Researcher: The starting design is a nanobody against a DksA C4-type domain-containing protein from Methylophaga, with both chains numbered sequentially.

Target: MKKSLESQIYLQCPLIFRNKNAGLHVNLMQFGFDCGEGWFEILENLFLNIEAYSRQLLEQGRSIDKLPSAAQVKEKWGTLCVYIDNTDEHIETLIQAAGGRSCVTCEICGNPGKIIIESYYRVRCGICRNL

Nanobody: EVQLQASGGGLVQAGGSLRLSCAASGSISRGYVVAWYRQSPGKERELVAKSYAGVNLYADSVKGRFTISNDAAKNTVDLQMNSLKPEDTAVYYCNAVRTGGTSREDYDEDVWGQGTQVTVSS

This is the structural model for those sequences.
Amino acid sequence: MKKSLESQIYLQCPLIFRNKNAGLHVNLMQFGFDCGEGWFEILENLFLNIEAYSRQLLEQGRSIDKLPSAAQVKEKWGTLCVYIDNTDEHIETLIQAAGGRSCVTCEICGNPGKIIIESYYRVRCGICRNL
Amino acid sequence: EVQLQASGGGLVQAGGSLRLSCAASGSISRGYVVAWYRQSPGKERELVAKSYAGVNLYADSVKGRFTISNDAAKNTVDLQMNSLKPEDTAVYYCNAVRTGGTSREDYDEDVWGQGTQVTVSS
């Protein structure tokens, strides 16, 4: 995804992205969001919710190194995949909801879309399927 | 690691029905995208149906005829195929992809079941 869009999310979510520069043997966030810009709002909503939750955990005494930490964000087989270290059932529920929305959201423009089967699998609206 | 086994294929007349099952060795009800694909000789593998987070998606060619469903008691994801046509003849595969958890356990790992042959005669 465009680095300017990724940076908007990173600035809003300092707790969950605190390790994004920690190197490839720690996580894969150096690659950014390996998906189309049409999913930006899905990802922004997801990470704002996880960040707010992480702030509550911190206020309740959770140590910083045990807070949720983003490990990888990518598209796979037309589905948004989000991997979080120190995850839990609440976070996984949020991830599942975002993944469900990605299945019906055009990856290019963010409008309602359908999965398209050509040489690879992708979610596109009727206009973007020909790009 | 989750392992998958597809079953329920066979020979059926056009207009008939079959139910395919994808049995999993571990829970696949949450945190997994489960999908049915099919492949005819000389063609690329194509998506038939996909289920994730309460969202069920279908290829246009099967919409209204096929239904994907979860059977938590049997730990299976089933594909009910009604109003079968000769063009539905293919080897059917099930697939699971983990969409959450930690990346250390889920690196680029696809789980595929063994295929099951569906043959629809006219």

How does it sit?

Modeller: All structures and binding outcomes here are computed, not measured. CDR3 runs along the target's strand at Cys81 to Asp85, pairing backbone to backbone. CDR2 leans on the helix from Gln96 to Cys103, CDR1's Arg30 forms a salt bridge with target Glu89, and the framework covers target Ile115, Ile117 and Tyr121.

Researcher: The first variant combines V97L and E109L in CDR3. Val97 rests against target Lys76 and Trp77, while Glu109 only grazes Lys76. What happens?

Modeller: The pair is predicted to improve binding and becomes the incumbent, the best design so far. Leu97 keeps the same partners, and Leu109 has no lasting contact. Leucine may fill the space beside the target's tryptophan better, though this variant cannot separate the mutations.

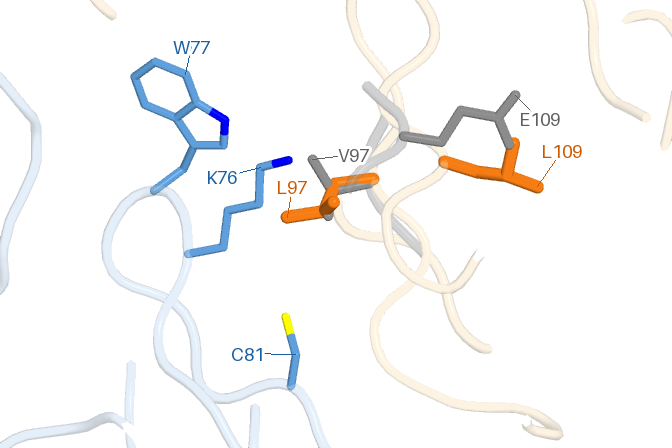
V97L and E109L near target Lys76, Trp77 and Cys81, with old side chains gray, new ones orange and target residues blue. Only one of the repeated predictions is pictured each time, with dashes for its possible hydrogen bonds; the discussion ignores those that don't recur across predictions.

Researcher: What about G101K? This CDR3 glycine's backbone hydrogen-bonds to target Ile84 and Glu92.

Modeller: It is predicted to impair binding. Lys101 merely brushes target Tyr83 to Asp85, and those hydrogen bonds disappear. Pairing with target Val82 shifts from binder Thr99 to Gly100, suggesting that a side chain here pushes the loop out of register.

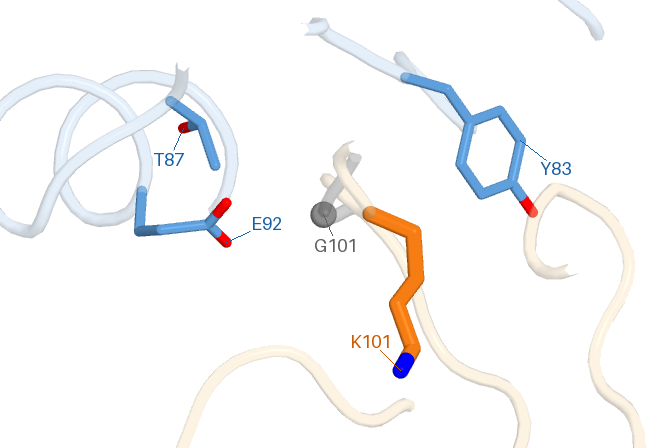
G101K beside target Tyr83, Thr87 and Glu92.

Researcher: And L97V, keeping Leu109? Leu97 lies against target Lys76 and Trp77.

Modeller: Reverting is predicted to impair binding. Val97 still reaches Lys76 but misses Trp77. This isolates a benefit from leucine, probably its longer hydrophobic reach, so Leu97 stays.

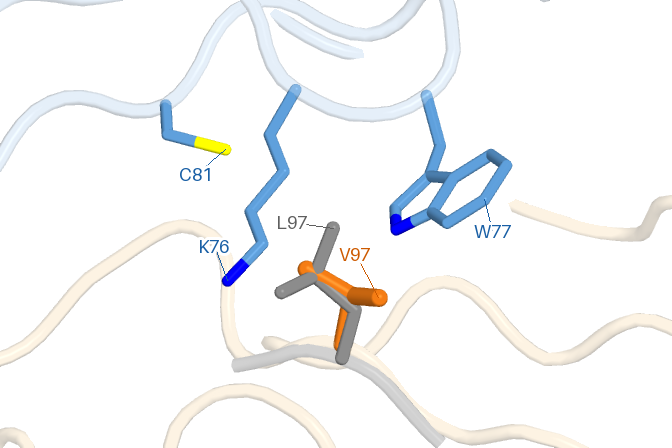
L97V beside target Lys76, Trp77 and Cys81.

Researcher: In CDR3, Thr99 touches target Cys81 and pairs with the backbone of Val82. What does T99E do?

Modeller: It is predicted to impair binding greatly, and no reliable bound arrangement emerges. Threonine favors strand geometry, and glutamate may bring a charge into a sheltered spot that cannot compensate for it.

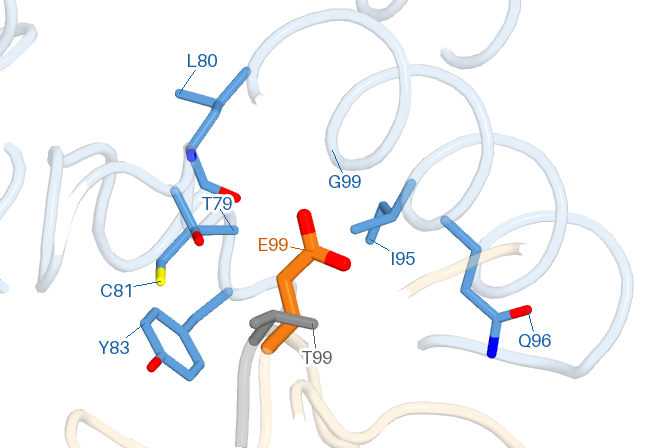
T99E among target residues including Thr79, Cys81, Tyr83 and Ile95.

Researcher: How does G101R fare, replacing the glycine bonded to target Ile84 and Glu92?

Modeller: The mutation is predicted to impair binding severely, leaving the placement uncertain. Arginine could in principle pair with Glu92, but as with lysine, the loop probably needs glycine's compactness or backbone freedom.

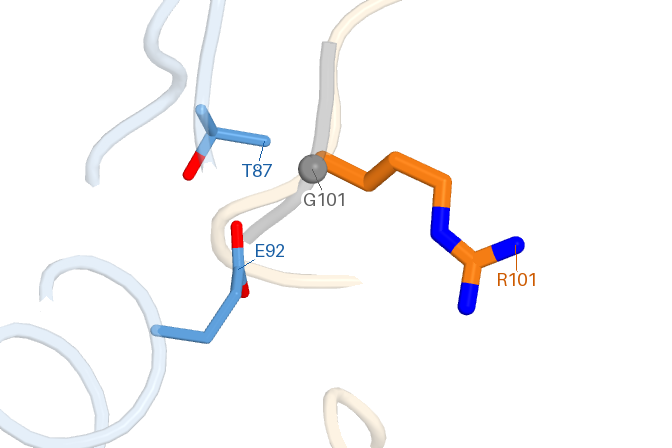
G101R near target Thr87 and Glu92.

Researcher: CDR1's Val33 sits against target Thr79. What about V33T?

Modeller: Predicted binding is essentially unchanged, so the incumbent stands. Thr33 hardly reaches Thr79, which binder Thr99 now contacts. Threonine resembles valine in size and branching, which may explain the indifference.

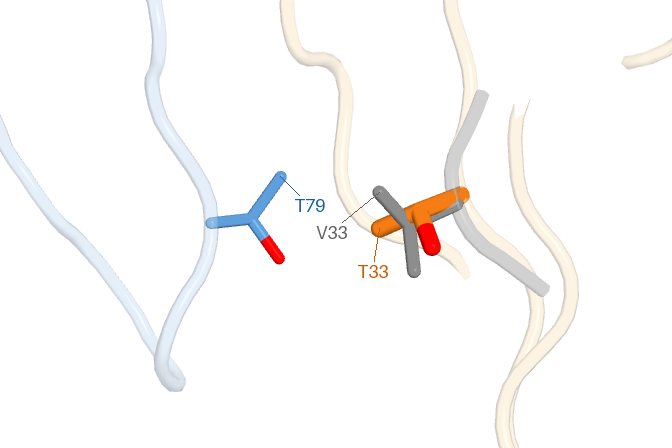
V33T beside target Thr79.

Researcher: And S29R, also in CDR1? Ser29 just skims target Gln96.

Modeller: This is predicted to leave binding about the same, and Ser29 stays. Arg29 finds no persistent partner and presumably faces solvent.

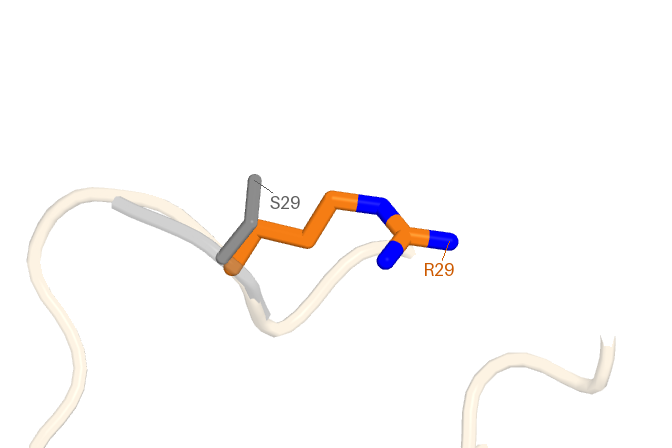
S29R, with no target residue close enough to draw.

Researcher: Next come L97N and G101A together. Leu97 contacts target Lys76 and Trp77, and Gly101 bonds to Ile84 and Glu92.

Modeller: Together they are predicted to impair binding greatly, with no trustworthy complex to inspect. Asparagine gives up hydrophobic surface, and even alanine's methyl might crowd the loop. Either or both could be responsible.

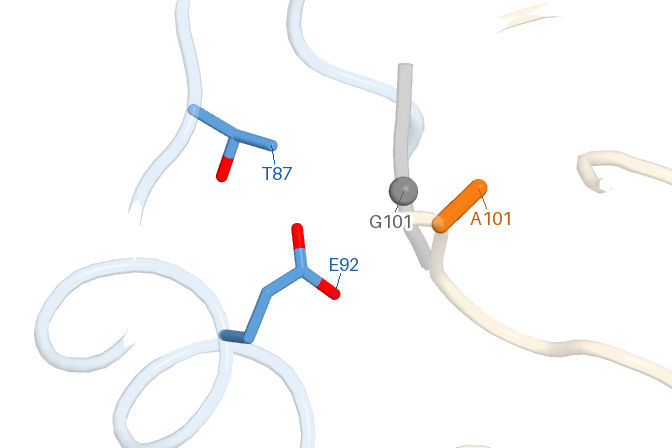
G101A near target Thr87 and Glu92.

Researcher: What about T99K, at the threonine that meets target Cys81 and Val82?

Modeller: Lysine is predicted to impair binding sharply, and the nanobody has no dependable placement. Since both charges fare badly, the likely problem is burying a long, charged side chain of either sign.

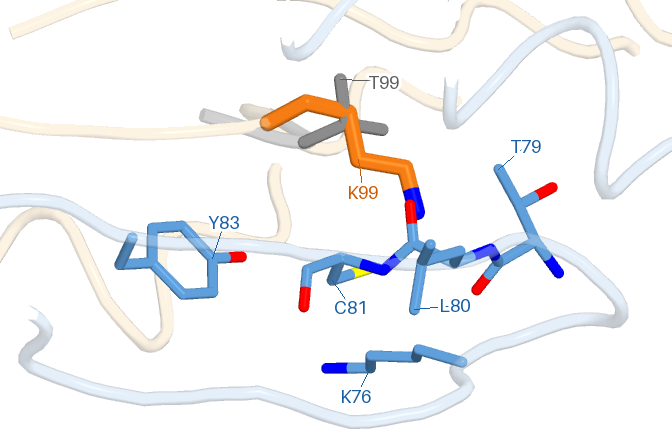
T99K among target Lys76, Thr79, Leu80, Cys81 and Tyr83.

Researcher: And T99F, replacing that same threonine on target Cys81 and Val82?

Modeller: It is predicted to impair binding, though less than the charged residues. Phe99 preserves both contacts and reaches target Ile95 and Gln96, but binder Tyr52 loses its hold on target Gln96 and Gly100. The ring seems to gain its contacts at a neighbor's expense.

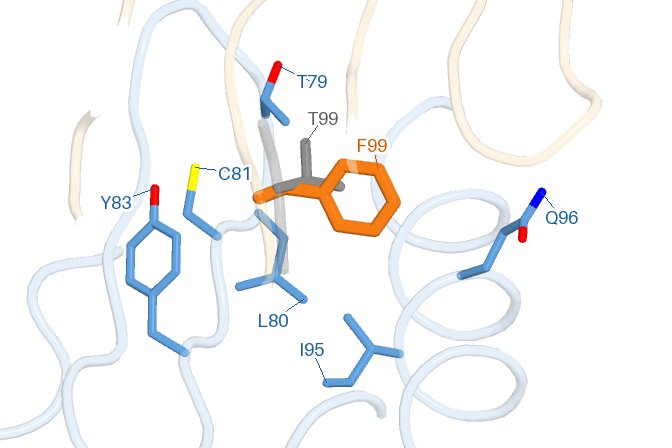
T99F among target residues including Cys81, Ile95 and Gln96.

Researcher: Another variant joins K50L and Y107A. CDR2's Lys50 hydrogen-bonds to target Thr79 and the backbone of Trp77 and Gly78, and touches Ile115. CDR3's Tyr107 lies against target Leu28 and Tyr83, with a backbone hydrogen bond to the latter.

Modeller: This combination is predicted to impair binding. Leu50 only grazes Ile115, Ala107 makes no stable contact, and the framework's hydrogen bonds to target Tyr121 vanish. Losing lysine's hydrogen-bonding tip or tyrosine's broad ring could each matter, and their shares are unknown.

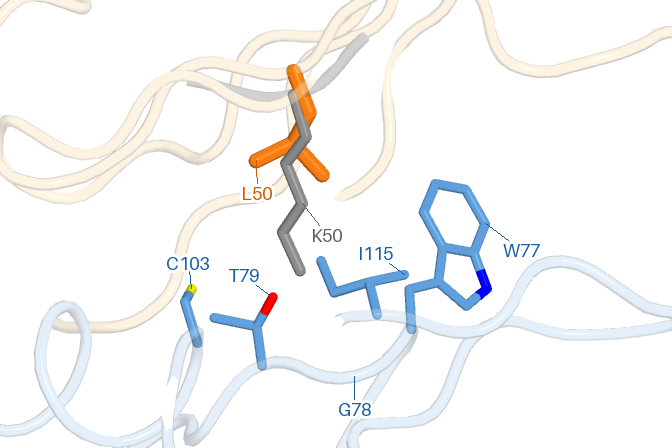
K50L near target Trp77, Gly78, Thr79, Cys103 and Ile115.

Researcher: What about Y52R with D108E? CDR2's Tyr52 nestles against target Thr79, Gln96, Gly99, Gly100 and Cys103, while CDR3's Asp108 forms a salt bridge with target Lys74.

Modeller: The pair is predicted to impair binding greatly, and no convincing docking remains. Arginine may poorly replace a ring on this largely uncharged surface, and the longer glutamate may misplace the salt bridge. Neither mutation is tested alone.

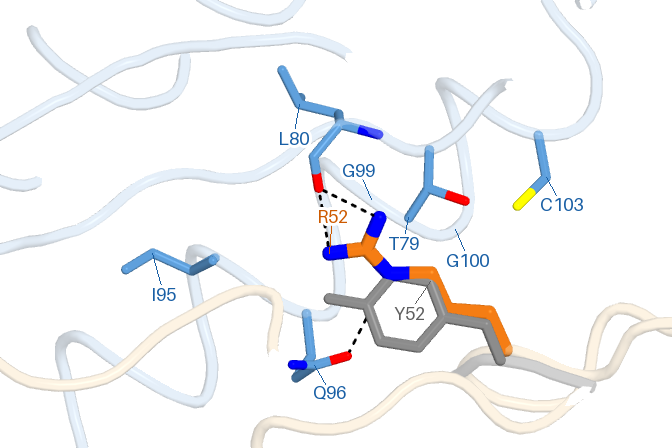
Y52R among target residues including Thr79, Gln96, Gly99, Gly100 and Cys103.

Researcher: Next door in CDR2, Ala53 presses against target Gln96. What does A53G do?

Modeller: Glycine is predicted to improve binding, and this variant becomes the incumbent. Its backbone hydrogen-bonds to Gln96. Binder Tyr52 gains a hydrogen bond to the backbone of target Leu80, and Leu97 reaches target Thr79, although Lys50 and Tyr52 give up some contacts. Removing the methyl probably lets CDR2 settle more comfortably against the helix.

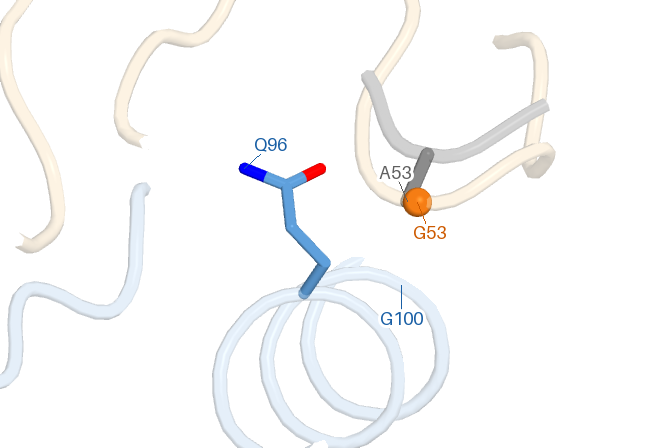
A53G beside target Gln96 and Gly100.

Researcher: And V33A, where the valine rests on target Thr79?

Modeller: It is predicted to improve binding and joins the incumbent. Ala33 scarcely touches Thr79 and nothing new forms, so the contacts do not explain the gain. Since threonine is neutral here, smaller size may be what helps.

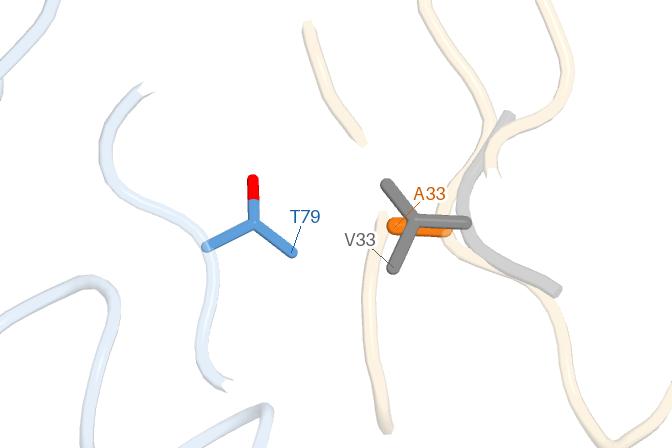
V33A beside target Thr79.

Researcher: What about L97W? Leu97 now lies against target Lys76 and Thr79.

Modeller: Tryptophan is predicted to impair binding greatly, so leucine stays. Trp97 keeps those partners and adds target Trp77. However, binder Tyr32 and Gly53 lose their hydrogen bonds to target Gln96, and Tyr52 loses its bond to Leu80. The bulky ring may wedge the neighboring loops out of position.

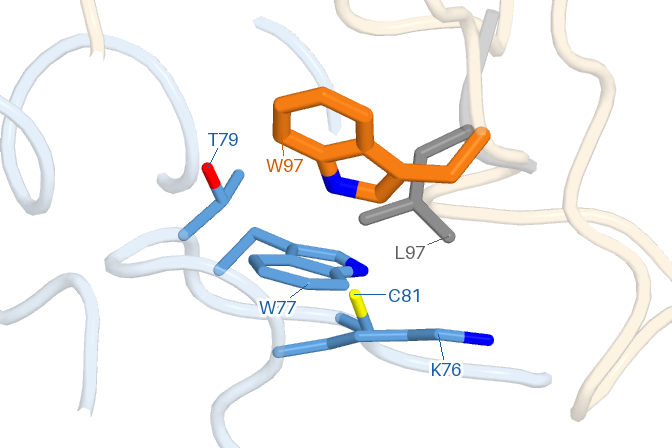
L97W beside target Lys76, Trp77, Thr79 and Cys81.

Researcher: Which design is best overall?

Modeller: The one carrying V33A, A53G, V97L and E109L. It is predicted to bind far better than the start, with moderate confidence in the modelled interface.

Final sequence: EVQLQASGGGLVQAGGSLRLSCAASGSISRGYAVAWYRQSPGKERELVAKSYGGVNLYADSVKGRFTISNDAAKNTVDLQMNSLKPEDTAVYYCNALRTGGTSREDYDLDVWGQGTQVTVSS

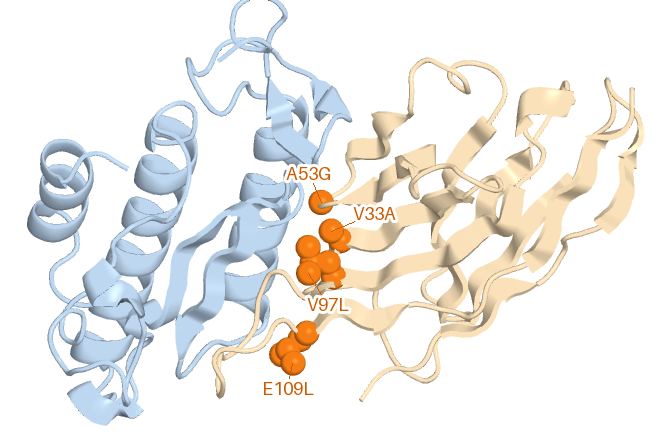
The final complex, with the target pale blue, the binder pale orange and side chains that differ from the start as orange spheres.

Researcher: So what does this target want from a binder?

Modeller: The predictions favor a CDR3 that pairs with the target's backbone at Val82 and Ile84, using a compact, uncharged threonine at binder position 99 and glycine at 101. At 97 they favor leucine against target Lys76 and Thr79, with valine apparently too short and tryptophan too bulky. Small residues suit positions 33 and 53, the latter offering its backbone to target Gln96.

The best design also retains Tyr52 between strand and helix, Lys50 bonded to target Thr79, and framework Tyr37 and Leu47 against target Tyr121. Arg30, Asp60 and Asp108 form salt bridges with target Glu89, Lys114 and Lys74, respectively. None of these binder residues is tested individually.

The predictions argue against charge or bulk at 99, long basic side chains at 101, and larger residues that win local contacts while disturbing their neighbors.